Nanobody variants against the Exosporium leader peptide

The target is the Exosporium leader peptide: MGVFLDMRTSENSGSVGAPGLPLSESPEPFGVIGLQTQGVINPIITFNGTVGVTGELGDTFVVEIVRGFVYDPFFIIYRAEGTVGQNGGAEFHSFTAQDLTAPPALENVYTSFISGVSTAVRTGPEMFYGIAATN

The starting binder is a nanobody, numbered sequentially along its chain: QVQLVESGGGMVQPGGSLRLSCAASGFTPGIVFESWVRRAPGKGPEWVSTIVVSNGVSSYADSVKGRFTISRDNAKNTLYLQMNSLKPEDTALYYCARSTLSYSGLDYEHWGQGTQVTVSS

In silico complex, binder last:
Amino acid sequence: MGVFLDMRTSENSGSVGAPGLPLSESPEPFGVIGLQTQGVINPIITFNGTVGVTGELGDTFVVEIVRGFVYDPFFIIYRAEGTVGQNGGAEFHSFTAQDLTAPPALENVYTSFISGVSTAVRTGPEMFYGIAATN
Amino acid sequence: QVQLVESGGGMVQPGGSLRLSCAASGFTPGIVFESWVRRAPGKGPEWVSTIVVSNGVSSYADSVKGRFTISRDNAKNTLYLQMNSLKPEDTALYYCARSTLSYSGLDYEHWGQGTQVTVSS
């Protein structure tokens, strides 16, 4: 049976209307969590999140989770591409991810990033959370 | 308009302590990172520490781990750096900075004017 270590949440927006920022080709953070993993070897870490996007049909965006504070392609543990499926309507896209190769540490920090075409807007919601466990 | 104003610098003997403050004003949407960056005489800027405003997640440069503590009082909109066990190499102009994109050392959207810390006998 798995043993619970920690759960951390990061909510940037709970509803449609925020943050209201256009997407950028440069990755922008929408969530940051610091999981207290207590030095456990091979922790089991899972993530969920939701981003809300409004744009034009076919506009593309990317969601990434990076181990650490700083966007560094070497530390990407999750990357998914999405497209806007309708013009002008608020859409939300939910994702599930995991990190099964995290090094032992007292705290494992993860940051979620979004990037995409500037005709699309981050209309919310924006949520990101993780759960850490061990065997 | 975001404004950041540092205070609390001064002269202290080695082994002493200081607490720096950074009074922030102005709204920034999205995830907000606030950092301390220092510039020693004759050297380039060096990242010291970062905190996420909304939830307190923080990180430190190796040179200050265990000695410095970053914190934020969100009711007062004020960032702090508690500096203990100060060494002569901690002598620098200390800036607070804010970003919404990500931490990158020097790529901050807003900077304060800096506060001088001098560690000498």
């Amino acid at each position: 049976m798995g043993v619970f270590l920690d759960m951390r949440t990061s909510e940037n927006s709970g509803s449609v209307g925020a943050p209201g920022l256009p997407l950028s080709e440069s990755p922008e953070p929408f969530g940051v969590i610091g999981l207290q993993t207590q030095g456990v070897i091979n922790p089991i870490i899972t993530f969920n999140g939701t981003v809300g996007v409004t744009g034009e049909l076919g506009d593309t965006f990317v969601v990434e989770i990076v181990r650490g504070f700083v966007y560094d392609p070497f530390f990407i543990i999750y990357r998914a591409e999405g497209t806007v499926g309708q013009n002008g309507g608020a859409e939300f896209h939910s994702f599930t991810a995991q990190d099964l190769t995290a090094p032992p540490a007292l705290e494992n920090v993860y940051t979620s990033f979004i990037s995409g075409v500037s005709t699309a807007v981050r209309t919310g919601p924006e949520m990101f959370y993780g759960i850490a466990a061990t065997n | 308009q975001v404004q950041l104003v540092e205070s609390g610098g001064g002269m202290v003997q080695p082994g002493g302590s200081l607490r720096l403050s950074c009074a922030a004003s102005g709204f920034t949407p999205g995830i907000v990172f606030e950092s301390w960056v220092r510039r020693a005489p004759g050297k380039g800027p060096e990242w010291v520490s970062t905190i996420v405003v909304s939830n307190g997640v923080s990180s430190y440069a190796d040179s200050v781990k265990g000695r410095f503590t970053i914190s934020r009082d969100n009711a007062k909109n004020t960032l702090y750096l508690q500096m203990n066990s100060l060494k002569p190499e901690d002598t620098a102009l200390y800036y607070c900075a804010r970003s919404t994109l990500s931490y990158s050392g020097l790529d901050y959207e807003h900077w304060g004017q800096g506060t001088q810390v001098t560690v000498s006998s």

All structures and binding outcomes here are computed predictions, and none comes from a laboratory measurement.

How does S58T/S102G/Y103G look for binding? Promising: predicted binding improves over the start. The starting binder has no reliable placement on the target, whereas this variant settles into one. Its Thr58, in CDR2, lightly touches target Phe69 and Glu107. In CDR3, Gly102 grazes target Phe69, and Gly103 grazes Phe69 and Val70. The glycines may make room for this target loop, though no single mutation can be credited. All three are carried forward.

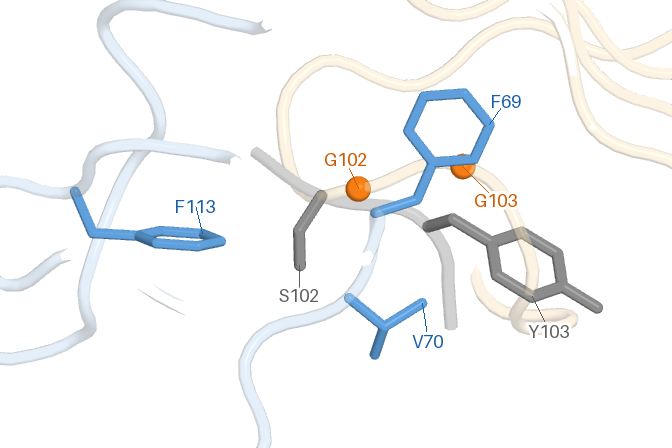
Y103G and S102G beside target Phe69, Val70 and Phe113, with old side chains gray, new ones orange and target residues blue. In every panel, a dashed line is a polar contact in that particular model; the text goes by what most predictions agree on, which may be fewer bonds.

Could you tell me whether V57S improves affinity for the target? No, predicted affinity drops sharply, and the mutation is not kept. Binder Val57 rests against target Val32, Ile33, Gly34 and Val109, all in strands, and against Phe69. With serine, the binder has no dependable placement. A small polar side chain probably covers this greasy patch poorly.

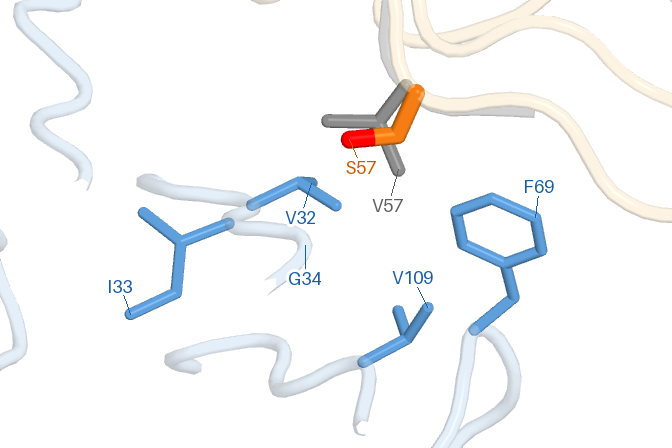
V57S laid onto the earlier design's pose, with target Val32, Ile33, Gly34, Phe69 and Val109.

Does T58A/S99T/G103Y bind more tightly than the best design so far? No; modelled binding is much weaker, and the variant is set aside. Beforehand, binder Thr58 and Gly103 lightly touch the area around target Phe69, while binder Ser99 makes no lasting contact. Afterwards, the binder's position is uncertain. Restoring tyrosine may crowd target Phe69 and Val70, but this step does not isolate that effect.

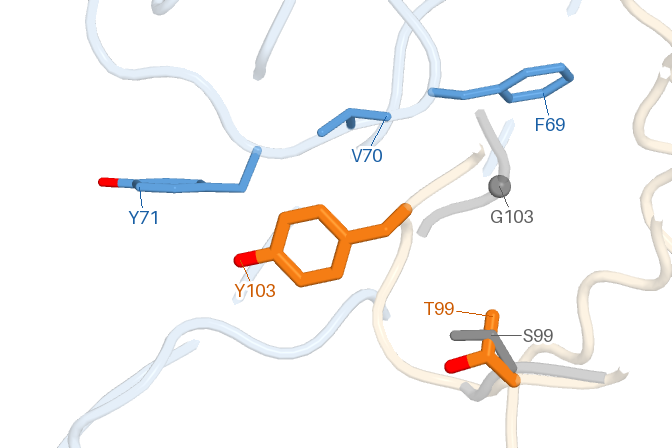
G103Y and S99T laid onto the earlier pose, near target Phe69, Val70 and Tyr71.

Does I31V/V52L/V57D hold the target more tightly than the best design so far does? No, far less tightly in the prediction, so it is dropped. Binder Ile31, in CDR1, lies against target Asn12, Pro29, Phe30 and Gly31, and binder Val52 and Val57 both meet target Val32 and Phe69. The variant finds no clear position. Burying aspartate in a nonpolar patch is one plausible cost, and reshaping the other side chains may add to it.

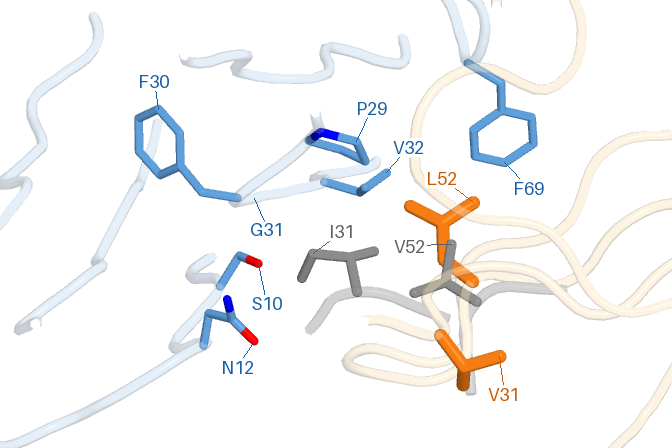
I31V and V52L laid onto the earlier pose, with target Asn12, Pro29 to Val32, and Phe69.

How does I31L/F33V/N55D look for binding? Poor; computed binding deteriorates greatly, and none of these mutations is kept. Besides altering Ile31, this step removes the binder's Phe33 ring from target Pro29, Val32 and Phe69. It also replaces binder Asn55, which hydrogen-bonds to the backbone of target Val32. No trustworthy complex emerges. Valine covers less surface than a ring and aspartate lacks the amide's hydrogen-bond donor, so several losses may combine.

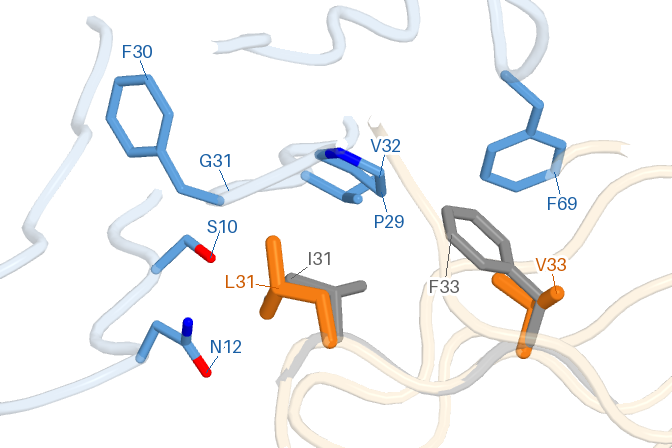
I31L and F33V laid onto the earlier pose, with target Asn12, Pro29 to Val32, and Phe69.

Would V52F/N55Y/G102W improve affinity? No, expected affinity falls steeply, and the variant is discarded. Binder Val52 sits against target Val32 and Phe69, binder Asn55 bonds to the target backbone, and binder Gly102 skims Phe69. With large rings at these positions, the binder cannot be placed reliably. Crowding and loss of the amide are both reasonable suspects.

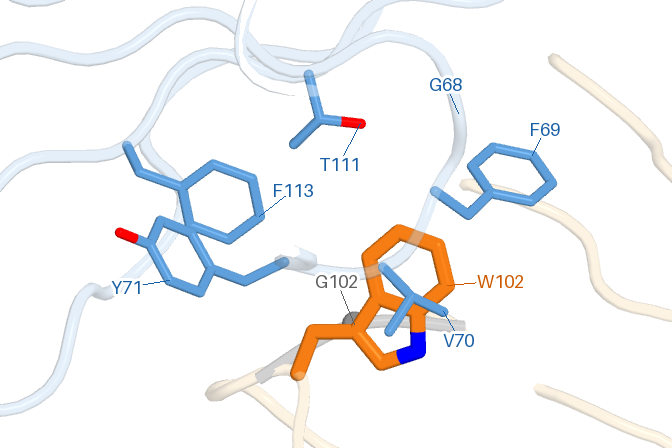
G102W laid onto the earlier pose, among target Gly68 to Tyr71, Thr111 and Phe113.

Compared with the best design so far, does I31E bind more tightly? No; predicted binding is far weaker, so isoleucine stays. It fits against target Asn12 and the strand from Pro29 to Gly31, while the glutamate variant has no settled position. Glutamate would probably have to shed water here with no positive partner to compensate.

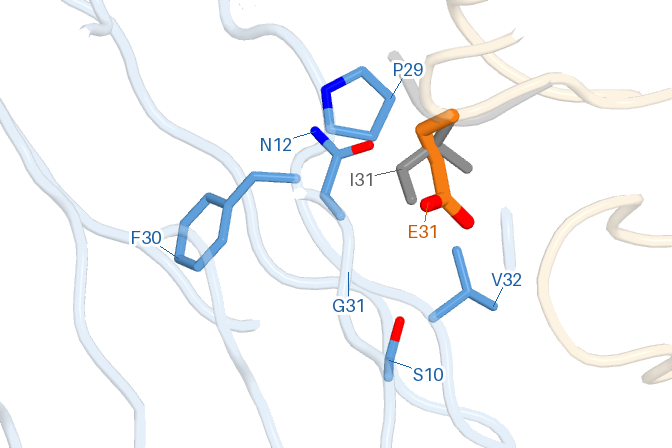
I31E laid onto the earlier pose, with target Ser10, Asn12 and Pro29 to Val32.

Does F33T/T58M/L101Y bind the target more tightly than the best design so far does? No, it is computed to bind much less tightly and is left behind. Binder Phe33 has substantial contact with target Pro29, Val32 and Phe69. Binder Thr58 is peripheral, and binder Leu101 only brushes target Glu28, Pro29 and Phe113. The variant's contacts are uncertain. Losing the Phe33 ring again is a likely contributor, though it is not tested alone.

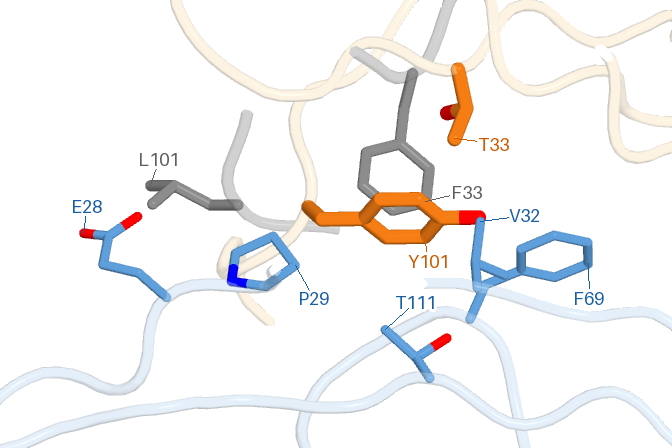
L101Y and F33T with target Glu28, Pro29, Val32, Phe69 and Thr111.

How does P29F/N55S/S104I look for binding? Poor; modelled binding deteriorates, and the best design so far stands. In that design, the binder's Pro29 has no stable contact, its Asn55 bonds to the backbone of target Val32, and its Ser104 grazes target Phe69 and Val70. The variant lacks a convincing placement. Shortening the hydrogen-bonding side chain may matter, as may either bulkier replacement.

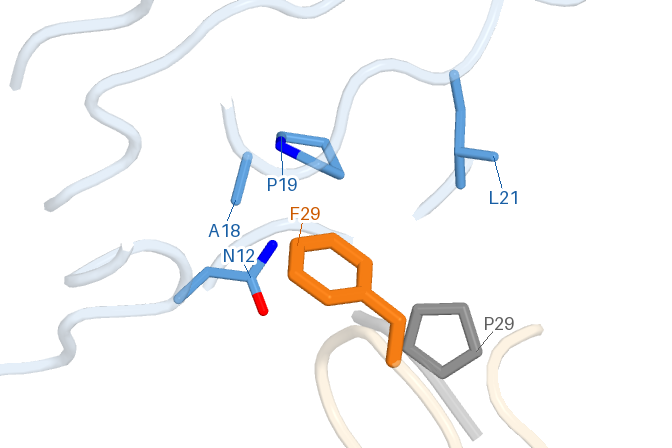
Binder P29F beside target Asn12, Ala18, Pro19 and Leu21.

Can you say whether I31D improves affinity? No, predicted affinity drops a long way, and the mutation is rejected. Isoleucine's fit along target Pro29 to Gly31 gives way to an unresolved arrangement. As with glutamate, a negative charge seems ill suited to a spot occupied by hydrocarbon.

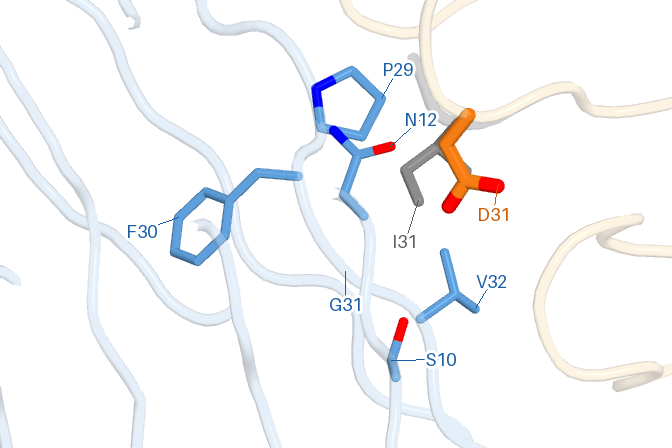
I31D laid onto the earlier pose, with target Ser10, Asn12 and Pro29 to Val32.

Does V57F/L101R/S104Y bind more tightly than the best design so far? Yes, it is predicted to bind far more tightly, and all three mutations are carried forward. Binder Phe57 meets the same target residues as valine (Val32, Ile33, Gly34, Phe69 and Val109), presumably filling the patch better. Binder Tyr104 lies against target Phe69 and Val70, which serine only grazes. Binder Arg101 keeps leucine's faint contact with target Glu28 and Pro29, but not Phe113.

Elsewhere, binder Pro29 gains contact with target Leu21, and binder Asn55 adds a hydrogen bond to the backbone of target Thr9. Binder Ile31 leaves target Asn12, and binder Val52 leaves target Phe69. The new rings plausibly help by burying more nonpolar surface, but the credit belongs to the combination.

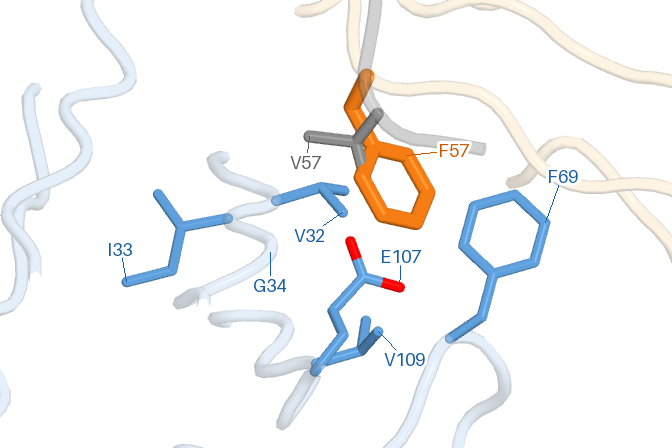
V57F among target Val32, Ile33, Gly34, Phe69, Glu107 and Val109.

Does G30E/G102S/Y104F hold the target more tightly than the best design so far does? No, much less tightly as modelled, so it is not adopted. Binder Gly30 skims target Asn12 and Pro19, binder Gly102 now skims target Pro29, and binder Tyr104 covers target Phe69 and Val70. The variant has no reliable placement. Replacing the glycines may cost room or restrict loop shape, and the tyrosine hydroxyl could also matter.

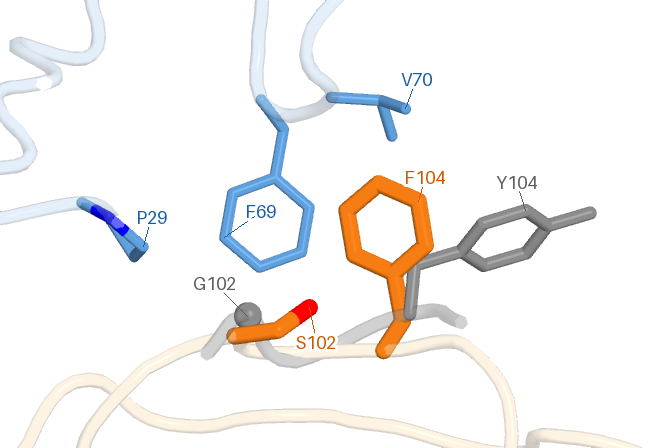
Y104F and G102S laid onto the earlier pose, with target Pro29, Phe69 and Val70.

How does T100W look for binding? Promising: predicted binding improves, and the mutation is carried forward. In CDR3, threonine makes only glancing contact with target Pro29, whereas tryptophan rests against target Leu21 and Glu28. Its broad ring probably covers surface beyond threonine's reach, including the leucine and perhaps the glutamate's hydrocarbon stem.

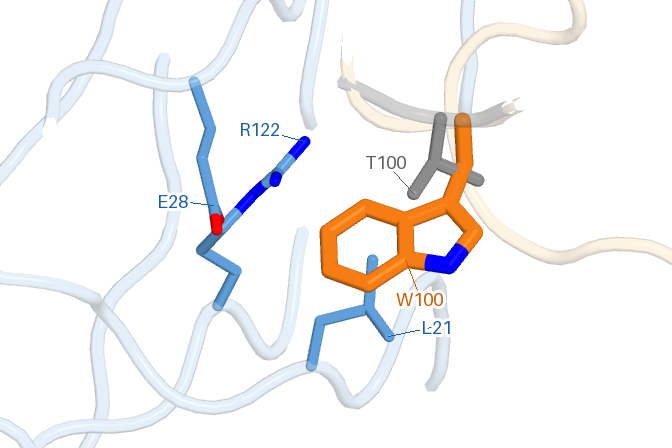
T100W beside target Leu21, Glu28 and Arg122.

Could you tell me whether I31V improves affinity? No, computed affinity drops sharply, and isoleucine is retained. Binder Ile31 now runs along target Pro29, Phe30, Gly31 and Val32. Valine meets only target Asn12 and Phe30, and binder Phe57 loses contact with target Ile33. Since just one carbon is removed, the site appears to need reach and shape as well as nonpolar character.

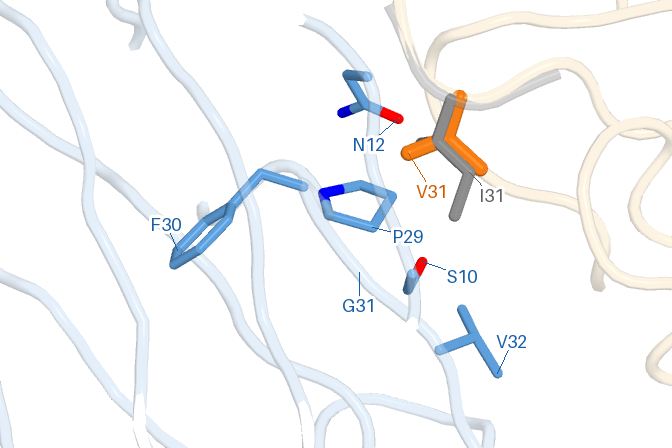
I31V with target Ser10, Asn12 and Pro29 to Val32.

Against the best design so far, does N55S bind more tightly? No; predicted binding is much weaker, so asparagine stays. Binder Asn55 hydrogen-bonds to the backbones of target Thr9 and Val32, bridging separate strands. Serine keeps the Val32 bond and touches target Ser10, to which binder Ser54 gains a hydrogen bond. However, the Thr9 bond disappears, binder Ile31 leaves target Val32, and binder Phe57 leaves target Ile33. The longer amide seems to support a fit that the new contacts cannot replace.

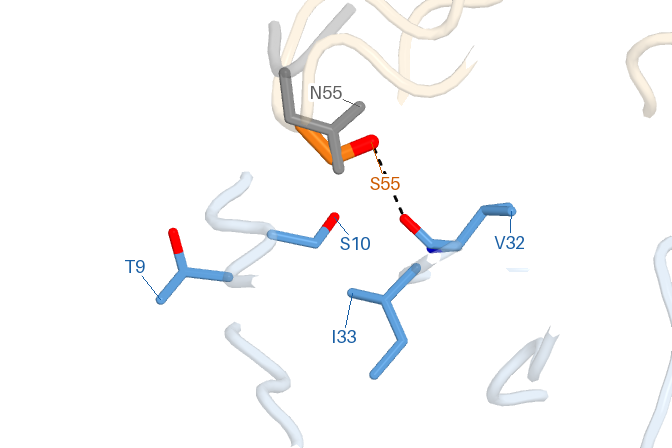
N55S with target Thr9, Ser10, Val32 and Ile33.

Does P29L/G30R/F57R bind the target more tightly than the best design so far does? No, it is expected to bind far less tightly and is dropped. Binder Pro29 rests on target Pro19 and Leu21, binder Gly30 brushes target Asn12 and Pro19, and binder Phe57 fills the patch around target Val32. The variant's position is unresolved. Putting a charge into that patch is a likely penalty, although the CDR1 mutations may contribute.

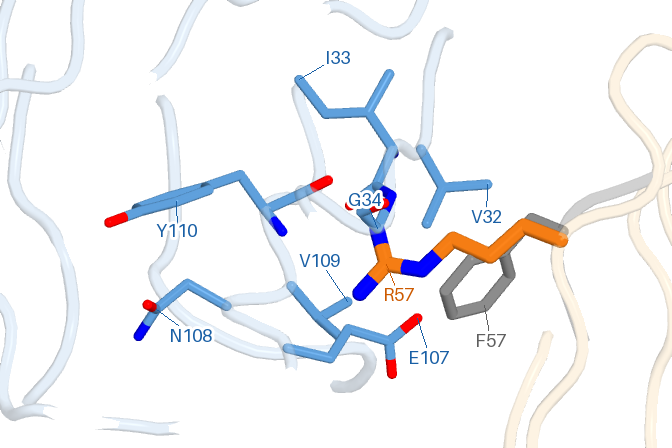
F57R laid onto the earlier pose, with target Val32 to Gly34 and Glu107 to Tyr110.

How does P29F/G30Y/G103Y look for binding? Poor; modelled binding deteriorates severely, and nothing is kept. The binder's Pro29 and Gly30 lie by the target's Pro19 loop, and binder Gly103 just reaches target Phe69. With aromatic replacements, no dependable complex emerges. These spots may lack room for rings, or may rely on the backbone shapes that proline and glycine allow.

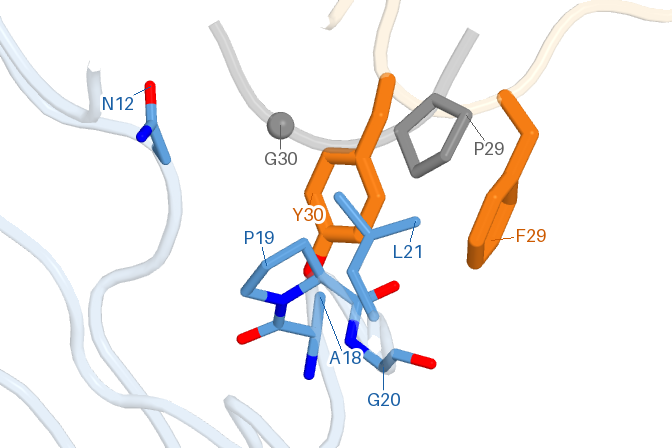
Binder G30Y and P29F laid onto the earlier pose, with target Asn12 and Ala18 to Leu21.

Would S59G improve affinity? No, predicted affinity drops, and serine remains. Binder Ser59 sits against target Phe69, while glycine makes no consistent contact. Even this small side chain appears to help enclose the ring, and glycine may also loosen CDR2.

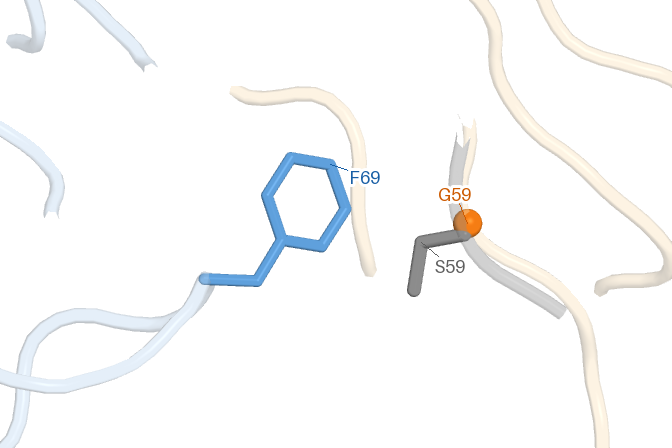
S59G beside target Phe69.

The best design overall carries V57F/S58T/T100W/L101R/S102G/Y103G/S104Y. It has a confidently modelled interface and is predicted to bind far better than the start.

Its sequence is: QVQLVESGGGMVQPGGSLRLSCAASGFTPGIVFESWVRRAPGKGPEWVSTIVVSNGFTSYADSVKGRFTISRDNAKNTLYLQMNSLKPEDTALYYCARSWRGGYGLDYEHWGQGTQVTVSS

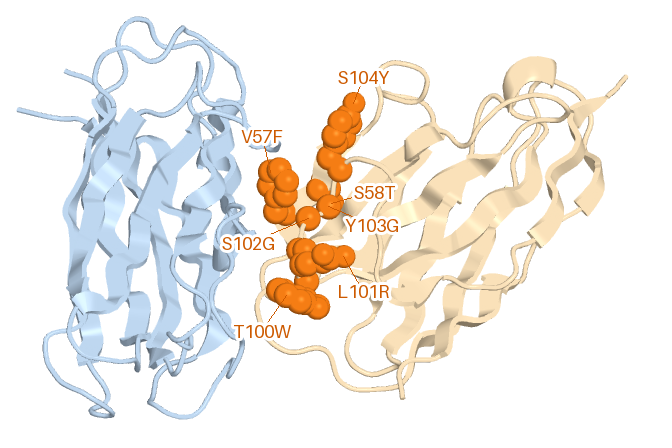
The whole final complex, with the target pale blue, the binder pale orange and side chains that differ from the start as orange spheres.

What does this target want from a binder? The predictions favor close nonpolar cover of the target's Pro29 to Gly34 strand and nearby Phe69. On the binder, that means isoleucine at 31, where even valine falls well short, and a hydrophobic side chain at 57, with phenylalanine in the best combination. They also favor asparagine at 55 to bond with the backbones of target Thr9 and Val32, tryptophan at 100 to reach target Leu21 and Glu28, and serine over glycine at 59.

The binder's Pro29, Phe33, Thr50, Val52 and Tyr104 complete the modelled interface, though none is tested alone. Its glycines at 30, 102 and 103 are likewise supported only by combined mutations. The predictions argue against acidic or shorter side chains at binder position 31, polar or charged ones at 57, and serine at 55. Less certainly, they disfavor removing the Phe33 ring or adding bulk at those glycines.